Nanobody variants against an HTH hxlR-type domain

The target is an HTH hxlR-type domain-containing protein from unclassified Theionarchaea.

Target sequence: MPKIKRELEYRFLYTLGLKGTIRILKFLKKHGKGQYKDLLELDLIVSTLNDRVRTLIKMGLISHNITLIEKREEWYTLTKKGKKVLNLVLKLEKVIKEQ

Starting nanobody, numbered sequentially along its chain: QVQLVESGGGLVQPGGSLRLSCAASGFSFNSDEVIAMGWFRQAPGQGLEAVAAINGNGGDTYYADSVKGRFTISRDNSKNTLYLQMNSLRAEDTAVYYCAAVVLPKSLSGYYPQYWGQGTLVTVSS

Here is the predicted structure of the unmutated complex.
Amino acid sequence: MPKIKRELEYRFLYTLGLKGTIRILKFLKKHGKGQYKDLLELDLIVSTLNDRVRTLIKMGLISHNITLIEKREEWYTLTKKGKKVLNLVLKLEKVIKEQ
Amino acid sequence: QVQLVESGGGLVQPGGSLRLSCAASGFSFNSDEVIAMGWFRQAPGQGLEAVAAINGNGGDTYYADSVKGRFTISRDNSKNTLYLQMNSLRAEDTAVYYCAAVVLPKSLSGYYPQYWGQGTLVTVSS
Repeated sequence: MPKIKRELEYRFLYTLGLKGTIRILKFLKKHGKGQYKDLLELDLIVSTLNDRVRTLIKMGLISHNITLIEKREEWYTLTKKGKKVLNLVLKLEKVIKEQ
Repeated sequence: QVQLVESGGGLVQPGGSLRLSCAASGFSFNSDEVIAMGWFRQAPGQGLEAVAAINGNGGDTYYADSVKGRFTISRDNSKNTLYLQMNSLRAEDTAVYYCAAVVLPKSLSGYYPQYWGQGTLVTVSS
């Protein structure tokens, strides 16, 4: 049977719920920044990690920083918006888990 | 369709100043997909050298050691324009200067600029 296509009323919630999305945000909050190699340790296959990082950049939740100069360095940080979103997700999770 | 157009090159004496401009079209510098912008140069018979870079959305700036203290990269998001202020110019700064943009690639390793202007010639000579 082909999969039934469904419209999502809150696509941003679906996107935030994808494997690895919140994991990346939590890592960057905890450590301040992360290089690509650090994100590889989050138990995601490469294609998934790349898709999530691209999506988070497009949503404006993380920044990709590069120097471009001779000793090229790259790292990721949470944006101001990303910090706010993660805080709200954590609050939502807490409420849902209440008895 | 992204286009980058440089201007402001020319002939200048040693110790002089020039300001290069790079007008962008087909994208906004404020886009979250624009990771960095930069200036590169190529002197006659030499390879391409990264001169200065600025990260997206008014981020940090970076400079080659050869130009630190003399060159300043900046941008004006309202005009969608990147600048390179070049002061205390020296003969070794003679080169074709290129504006370049790094846009979020499909692969997240090995970032290089995907978009380049056609270049503007700067000649520093007596």

All structures and all effects on binding described here come from computation, not from measurement.

The first mutant, p.Asp32Thr in the nanobody's CDR1 loop, is predicted to improve binding. Asp32 only grazes the target from Ile57 to Gly60. Threonine hydrogen bonds to the target backbone at Ile57 and Lys58 and rests against Lys58, although the nanobody's Glu33 loses its salt bridge to that lysine. A neutral hydroxyl can donate a hydrogen bond, so it probably suits this helix end better than a carboxylate does. This mutant becomes the running best.

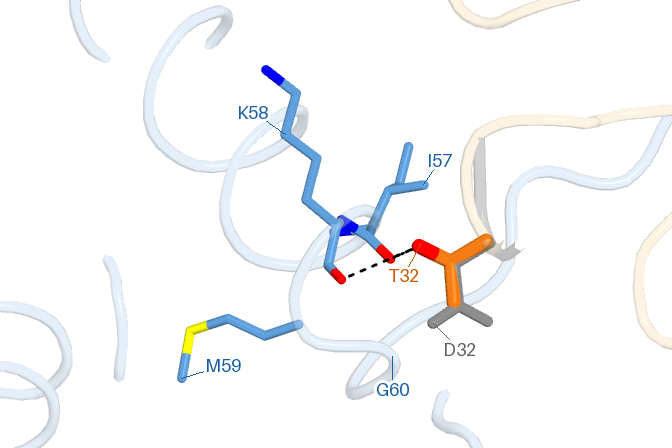
The p.Asp32Thr change beside target Ile57, Lys58, Met59 and Gly60, with the old side chain in gray, the new one in orange and target residues in blue. The close-ups each come from a single predicted structure, whose polar contacts are dashed; the text follows the consensus of the predictions, so the two can differ.

In CDR2, p.Tyr62Arg is predicted to impair binding. Tyrosine lies against target Thr67, whereas arginine leans on target Ile69, and the nanobody's Thr32 and Leu104 both lose their packing with target Lys58. A flexible, charged chain may be a poor substitute for a flat ring here. Tyr62 stays.

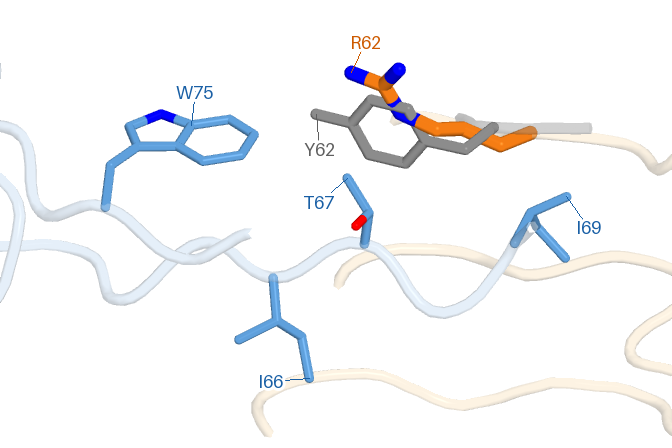
The p.Tyr62Arg change among target Ile66, Thr67, Ile69 and Trp75.

Pairing p.Tyr62Leu with p.Lys106Thr in CDR3 is predicted to impair binding severely. In the running best, Tyr62 meets target Thr67, while Lys106 lies against target Arg54 and hydrogen bonds to it through its own backbone. The mutant cannot be placed reliably on the target, so there are no new contacts to read. Neither change can be blamed alone, and both are dropped.

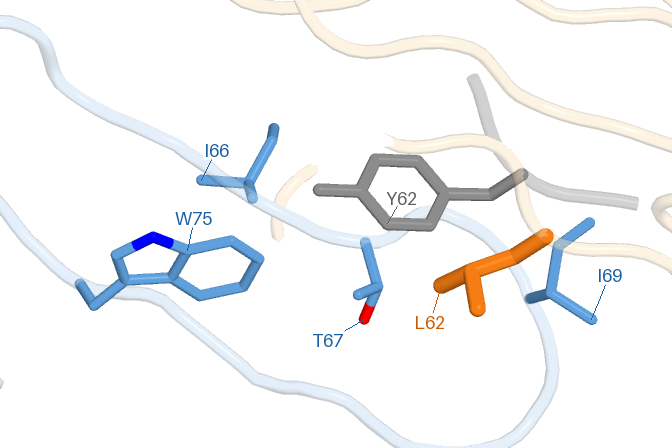
The p.Tyr62Leu change with target Ile66, Thr67, Ile69 and Trp75.

With p.Ser107Arg in CDR3, predicted binding is essentially unchanged. Neither serine nor arginine keeps a consistent contact with the target, which may be why so large a difference in size and charge is tolerated. The nanobody's Tyr62 picks up a contact with target Trp75, to no evident benefit. The running best remains as it is.

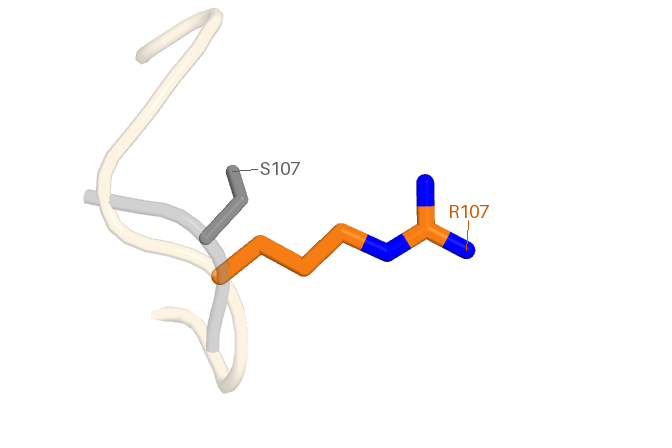
The p.Ser107Arg change, with no target residue near enough to show.

Also in CDR3, p.Val102Ala is predicted to impair binding. Valine nestles against the target's Ile66 and Leu68, but alanine only brushes Ile66. Removing two methyl groups probably leaves this hydrophobic patch less well covered, and a new contact between nanobody Tyr62 and target Trp75 does not make up for it. Val102 is retained.

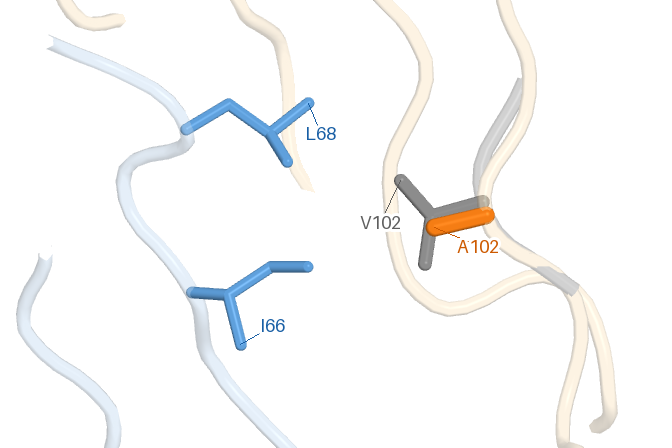
The p.Val102Ala change next to target Ile66 and Leu68.

The mutant p.Tyr62Lys is predicted to impair binding. Like arginine, lysine trades the ring's contact with target Thr67 for one with Ile69, and nanobody Leu104 again comes away from target Lys58. The two results together suggest that a long, positive side chain cannot reproduce the fit of tyrosine. The change is set aside.

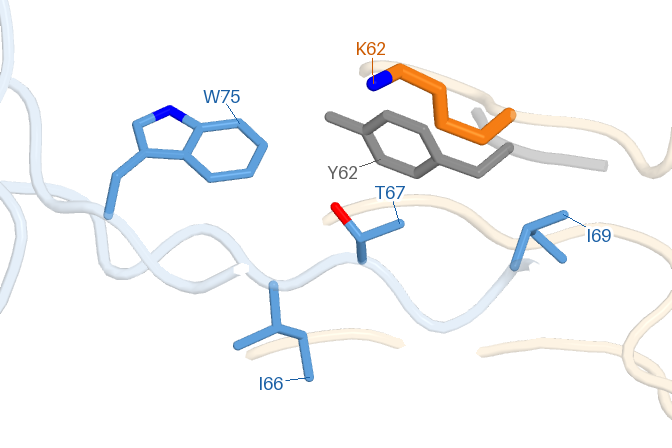
The p.Tyr62Lys change near target Ile66, Thr67, Ile69 and Trp75.

Exchanging aromatic residues in CDR3 with p.Tyr111Trp leaves predicted binding about level. Tyr111 sits against target His64, and its backbone hydrogen bonds to target Arg72. Tryptophan keeps both interactions, adds hydrogen bonds to the target's His64 and Glu74, and presses against Glu74. The contacts do not explain why these additions bring no gain, and the change is not kept.

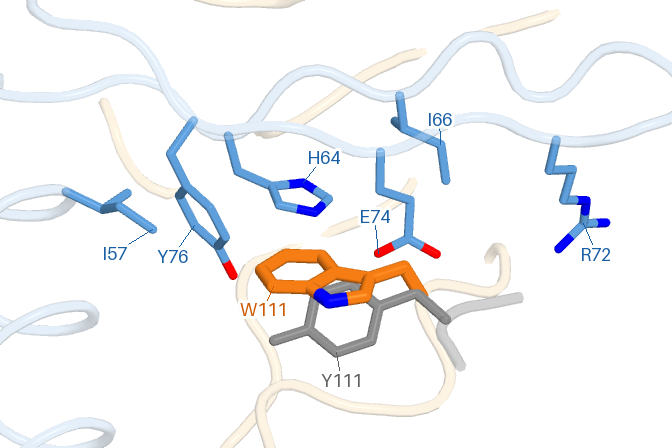
The p.Tyr111Trp change amid target Ile57, His64, Ile66, Arg72, Glu74 and Tyr76.

At the same position, p.Tyr111Thr is predicted to improve binding. Threonine preserves the contacts with target His64 and Arg72, reaches target Ile66, and hydrogen bonds to target Glu74 through both its backbone and its side chain. Glu74 lies in a strand, and a small, beta-branched residue that favors an extended backbone may help the loop settle alongside it. Thr111 joins Thr32 in the running best.

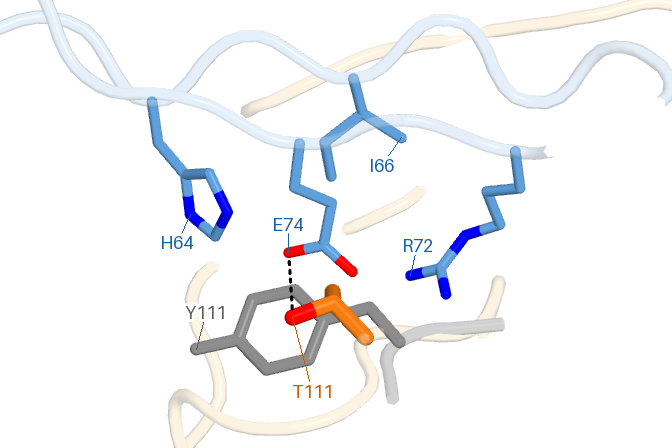
The p.Tyr111Thr change with target His64, Ile66, Arg72 and Glu74.

Further along CDR3, p.Pro113Asp is predicted to impair binding greatly. Proline's ring rests on target Leu68, and with aspartate there the model finds no dependable arrangement of the complex. Placing a charge beside a leucine is likely to be costly, and the loop may also miss the rigidity of proline. Pro113 stays.

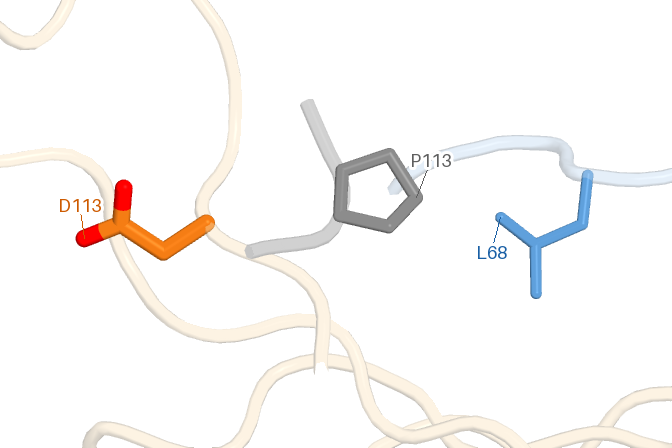
The p.Pro113Asp change beside target Leu68.

Together, p.Glu33Asp in CDR1 and p.Tyr62Gln in CDR2 are predicted to impair binding sharply. Asp33 forms a salt bridge with target Lys58, which Glu33 simply lies against. Tyr62, which in the running best now touches target Trp75 as well as Thr67, gives way to a glutamine that contacts target Thr67 and Ile69 and hydrogen bonds to the target backbone at Ile66 and Leu68. Meanwhile, the nanobody's Thr32 and Asn55 lose their own hydrogen bonds to the target backbone. Those losses may outweigh the local gains, but the effects of the two changes cannot be separated. Neither is carried forward.

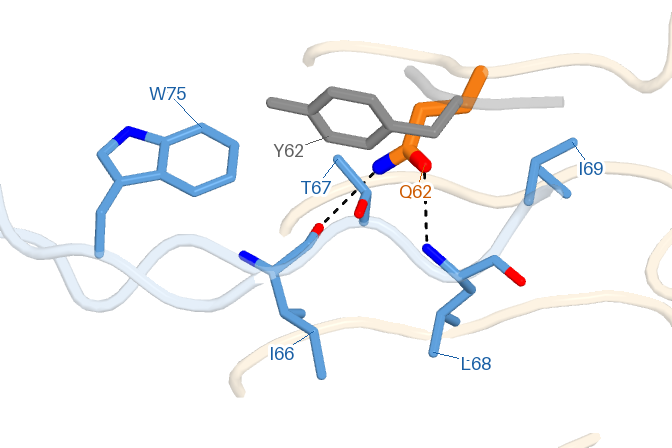
The p.Tyr62Gln change among target Ile66, Thr67, Leu68, Ile69 and Trp75.

The CDR3 change p.Pro105Met makes little difference to predicted binding. The backbone of Pro105 hydrogen bonds to target Arg54, while methionine makes only glancing contact with that residue. Neither the bond nor the proline ring appears essential at this position. With no gain, the running best stands.

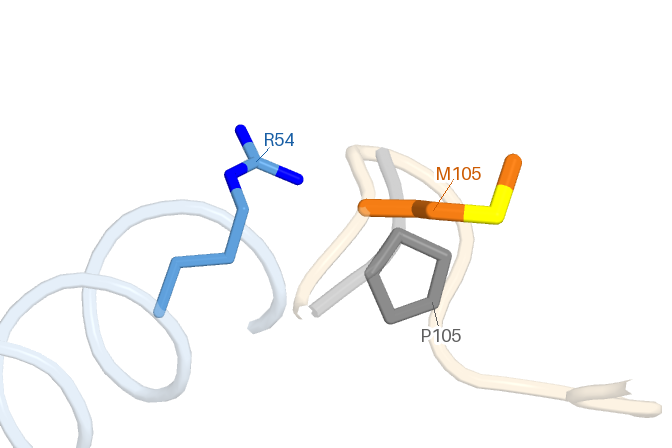
The p.Pro105Met change next to target Arg54.

A mutant carrying p.Leu108Ile and p.Ser109Ala, neighbors in CDR3, is predicted to bind about as well as the running best. Leu108 fits against the target's helical residues Tyr36, Asn50, Val53 and Arg54, and isoleucine holds on to all but Arg54. Nanobody residue 109 has no lasting contact as either serine or alanine. A similarly sized hydrophobic side chain seems to serve at 108, though the pair is not adopted.

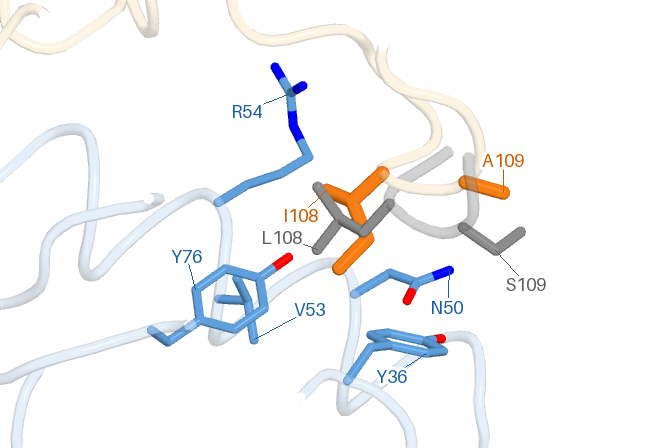
The p.Leu108Ile and p.Ser109Ala changes with target Tyr36, Asn50, Val53, Arg54 and Tyr76.

Back in CDR2, p.Asn55Phe is predicted to impair binding by a wide margin. Asparagine hydrogen bonds to the backbone of target Ile66, and the mutant yields no trustworthy model of the bound state. Phenylalanine's side chain cannot make that bond, and its bulk may crowd a place where the two proteins come close. Asn55 is retained.

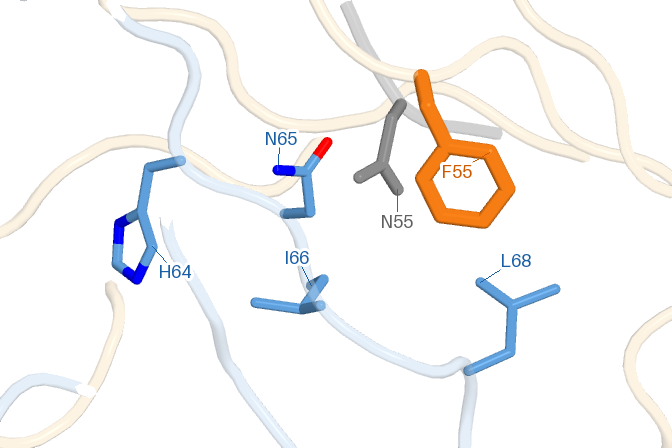
The p.Asn55Phe change near target His64, Asn65, Ile66 and Leu68.

Combining p.Tyr62Ser and p.Thr111Ala is predicted to impair binding. Ser62 gives up the target's Thr67 and Trp75 and merely skims Ile69. Ala111 still bonds through its backbone to target Arg72 and Glu74, but lacks threonine's side-chain bond to Glu74 and its packing with His64 and Ile66. Nanobody Thr32 also lets go of target Ile57 and Lys58. New contacts from the nanobody's Leu104, Lys106 and Leu108, to target His64, Arg54 and Tyr76 respectively, do not compensate. Either shortened side chain could be responsible, and both changes are dropped.

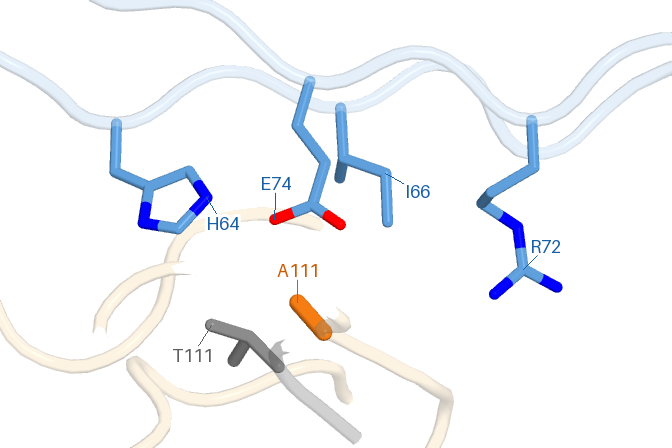
The p.Thr111Ala change beside target His64, Ile66, Arg72 and Glu74.

In CDR3, p.Pro105Ser together with p.Ser107Arg is predicted to improve binding. The new residues do little directly: Ser105 loses proline's backbone bond and only grazes target Arg54, and Arg107 just reaches target His64, where serine had no stable contact. The gains appear further along the loop. The backbones of nanobody Leu108 and Gly110 now hydrogen bond to target Tyr76 and Glu74 respectively, and nanobody Ser109 settles against target Tyr36. This suggests that the loop adjusts to lie more closely along the target's strand. Arg107 alone was neutral in an earlier background and Ser105 is untested alone, so the credit goes to the pair. Both enter the running best.

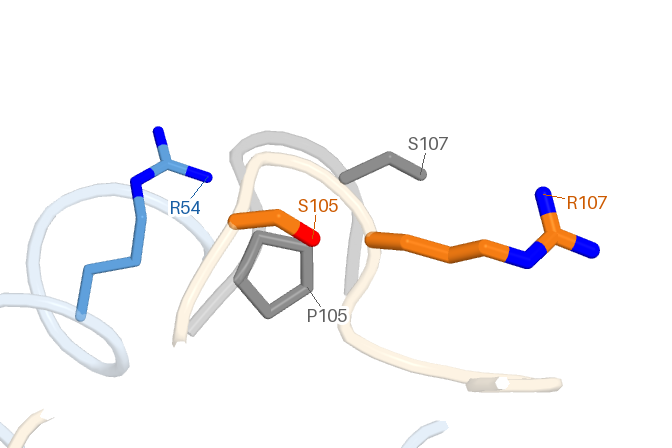
The p.Pro105Ser and p.Ser107Arg changes with target Arg54.

In the same loop, p.Leu108Glu is predicted to impair binding drastically. Leucine is tucked against the target's Tyr36, Asn50, Val53 and Arg54, with its backbone bonded to target Tyr76, whereas the glutamate mutant has no convincing placement. Since isoleucine is tolerated here, the likely problem is burying a charge on a surface that suits hydrocarbon, even with Arg54 nearby. Leu108 stays.

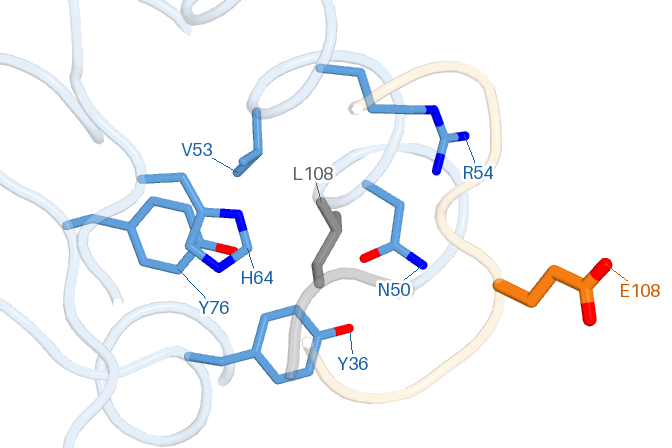
The p.Leu108Glu change, overlaid on the running best's pose, with target Tyr36, Asn50, Val53, Arg54, His64 and Tyr76.

The best design overall carries p.Asp32Thr, p.Pro105Ser, p.Ser107Arg and p.Tyr111Thr. It is predicted to bind far better than the starting nanobody, and its interface is modelled with confidence.

Its sequence: QVQLVESGGGLVQPGGSLRLSCAASGFSFNSTEVIAMGWFRQAPGQGLEAVAAINGNGGDTYYADSVKGRFTISRDNSKNTLYLQMNSLRAEDTAVYYCAAVVLSKRLSGTYPQYWGQGTLVTVSS

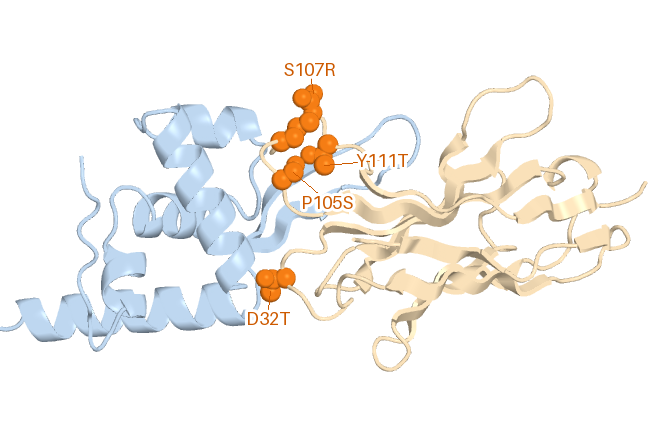
The whole final complex, with the target in pale blue, the nanobody in pale orange and the side chains that differ from the start as orange spheres.

Against this target, the predictions favor a binder that covers two patches with nonpolar side chains. The target's Ile66, Leu68 and Ile69 are met by the nanobody's Ile35, Ala50, Ala53, Val102 and Pro113, although only the last two were varied. The target's helical surface around Tyr36, Val53, Arg54 and Ile57 takes nanobody Leu104 and a branched hydrophobic residue at 108, either leucine or isoleucine. At nanobody position 62, tyrosine, lying on target Thr67 and Trp75, fares best of the residues tried.

Around those patches, the predictions favor compact polar side chains on the nanobody: Thr32 for the target backbone at Ile57 and Lys58, Asn55 for the backbone of target Ile66, and Thr111 for target Glu74. They also favor a CDR3 backbone that bonds along the target's Arg72, Glu74 and Tyr76, as it does with Ser105 and Arg107 together. The things to avoid in the binder are a negative charge at 108 or 113, a bulky ring at 55, a smaller side chain at 102 and a long, positive one at 62.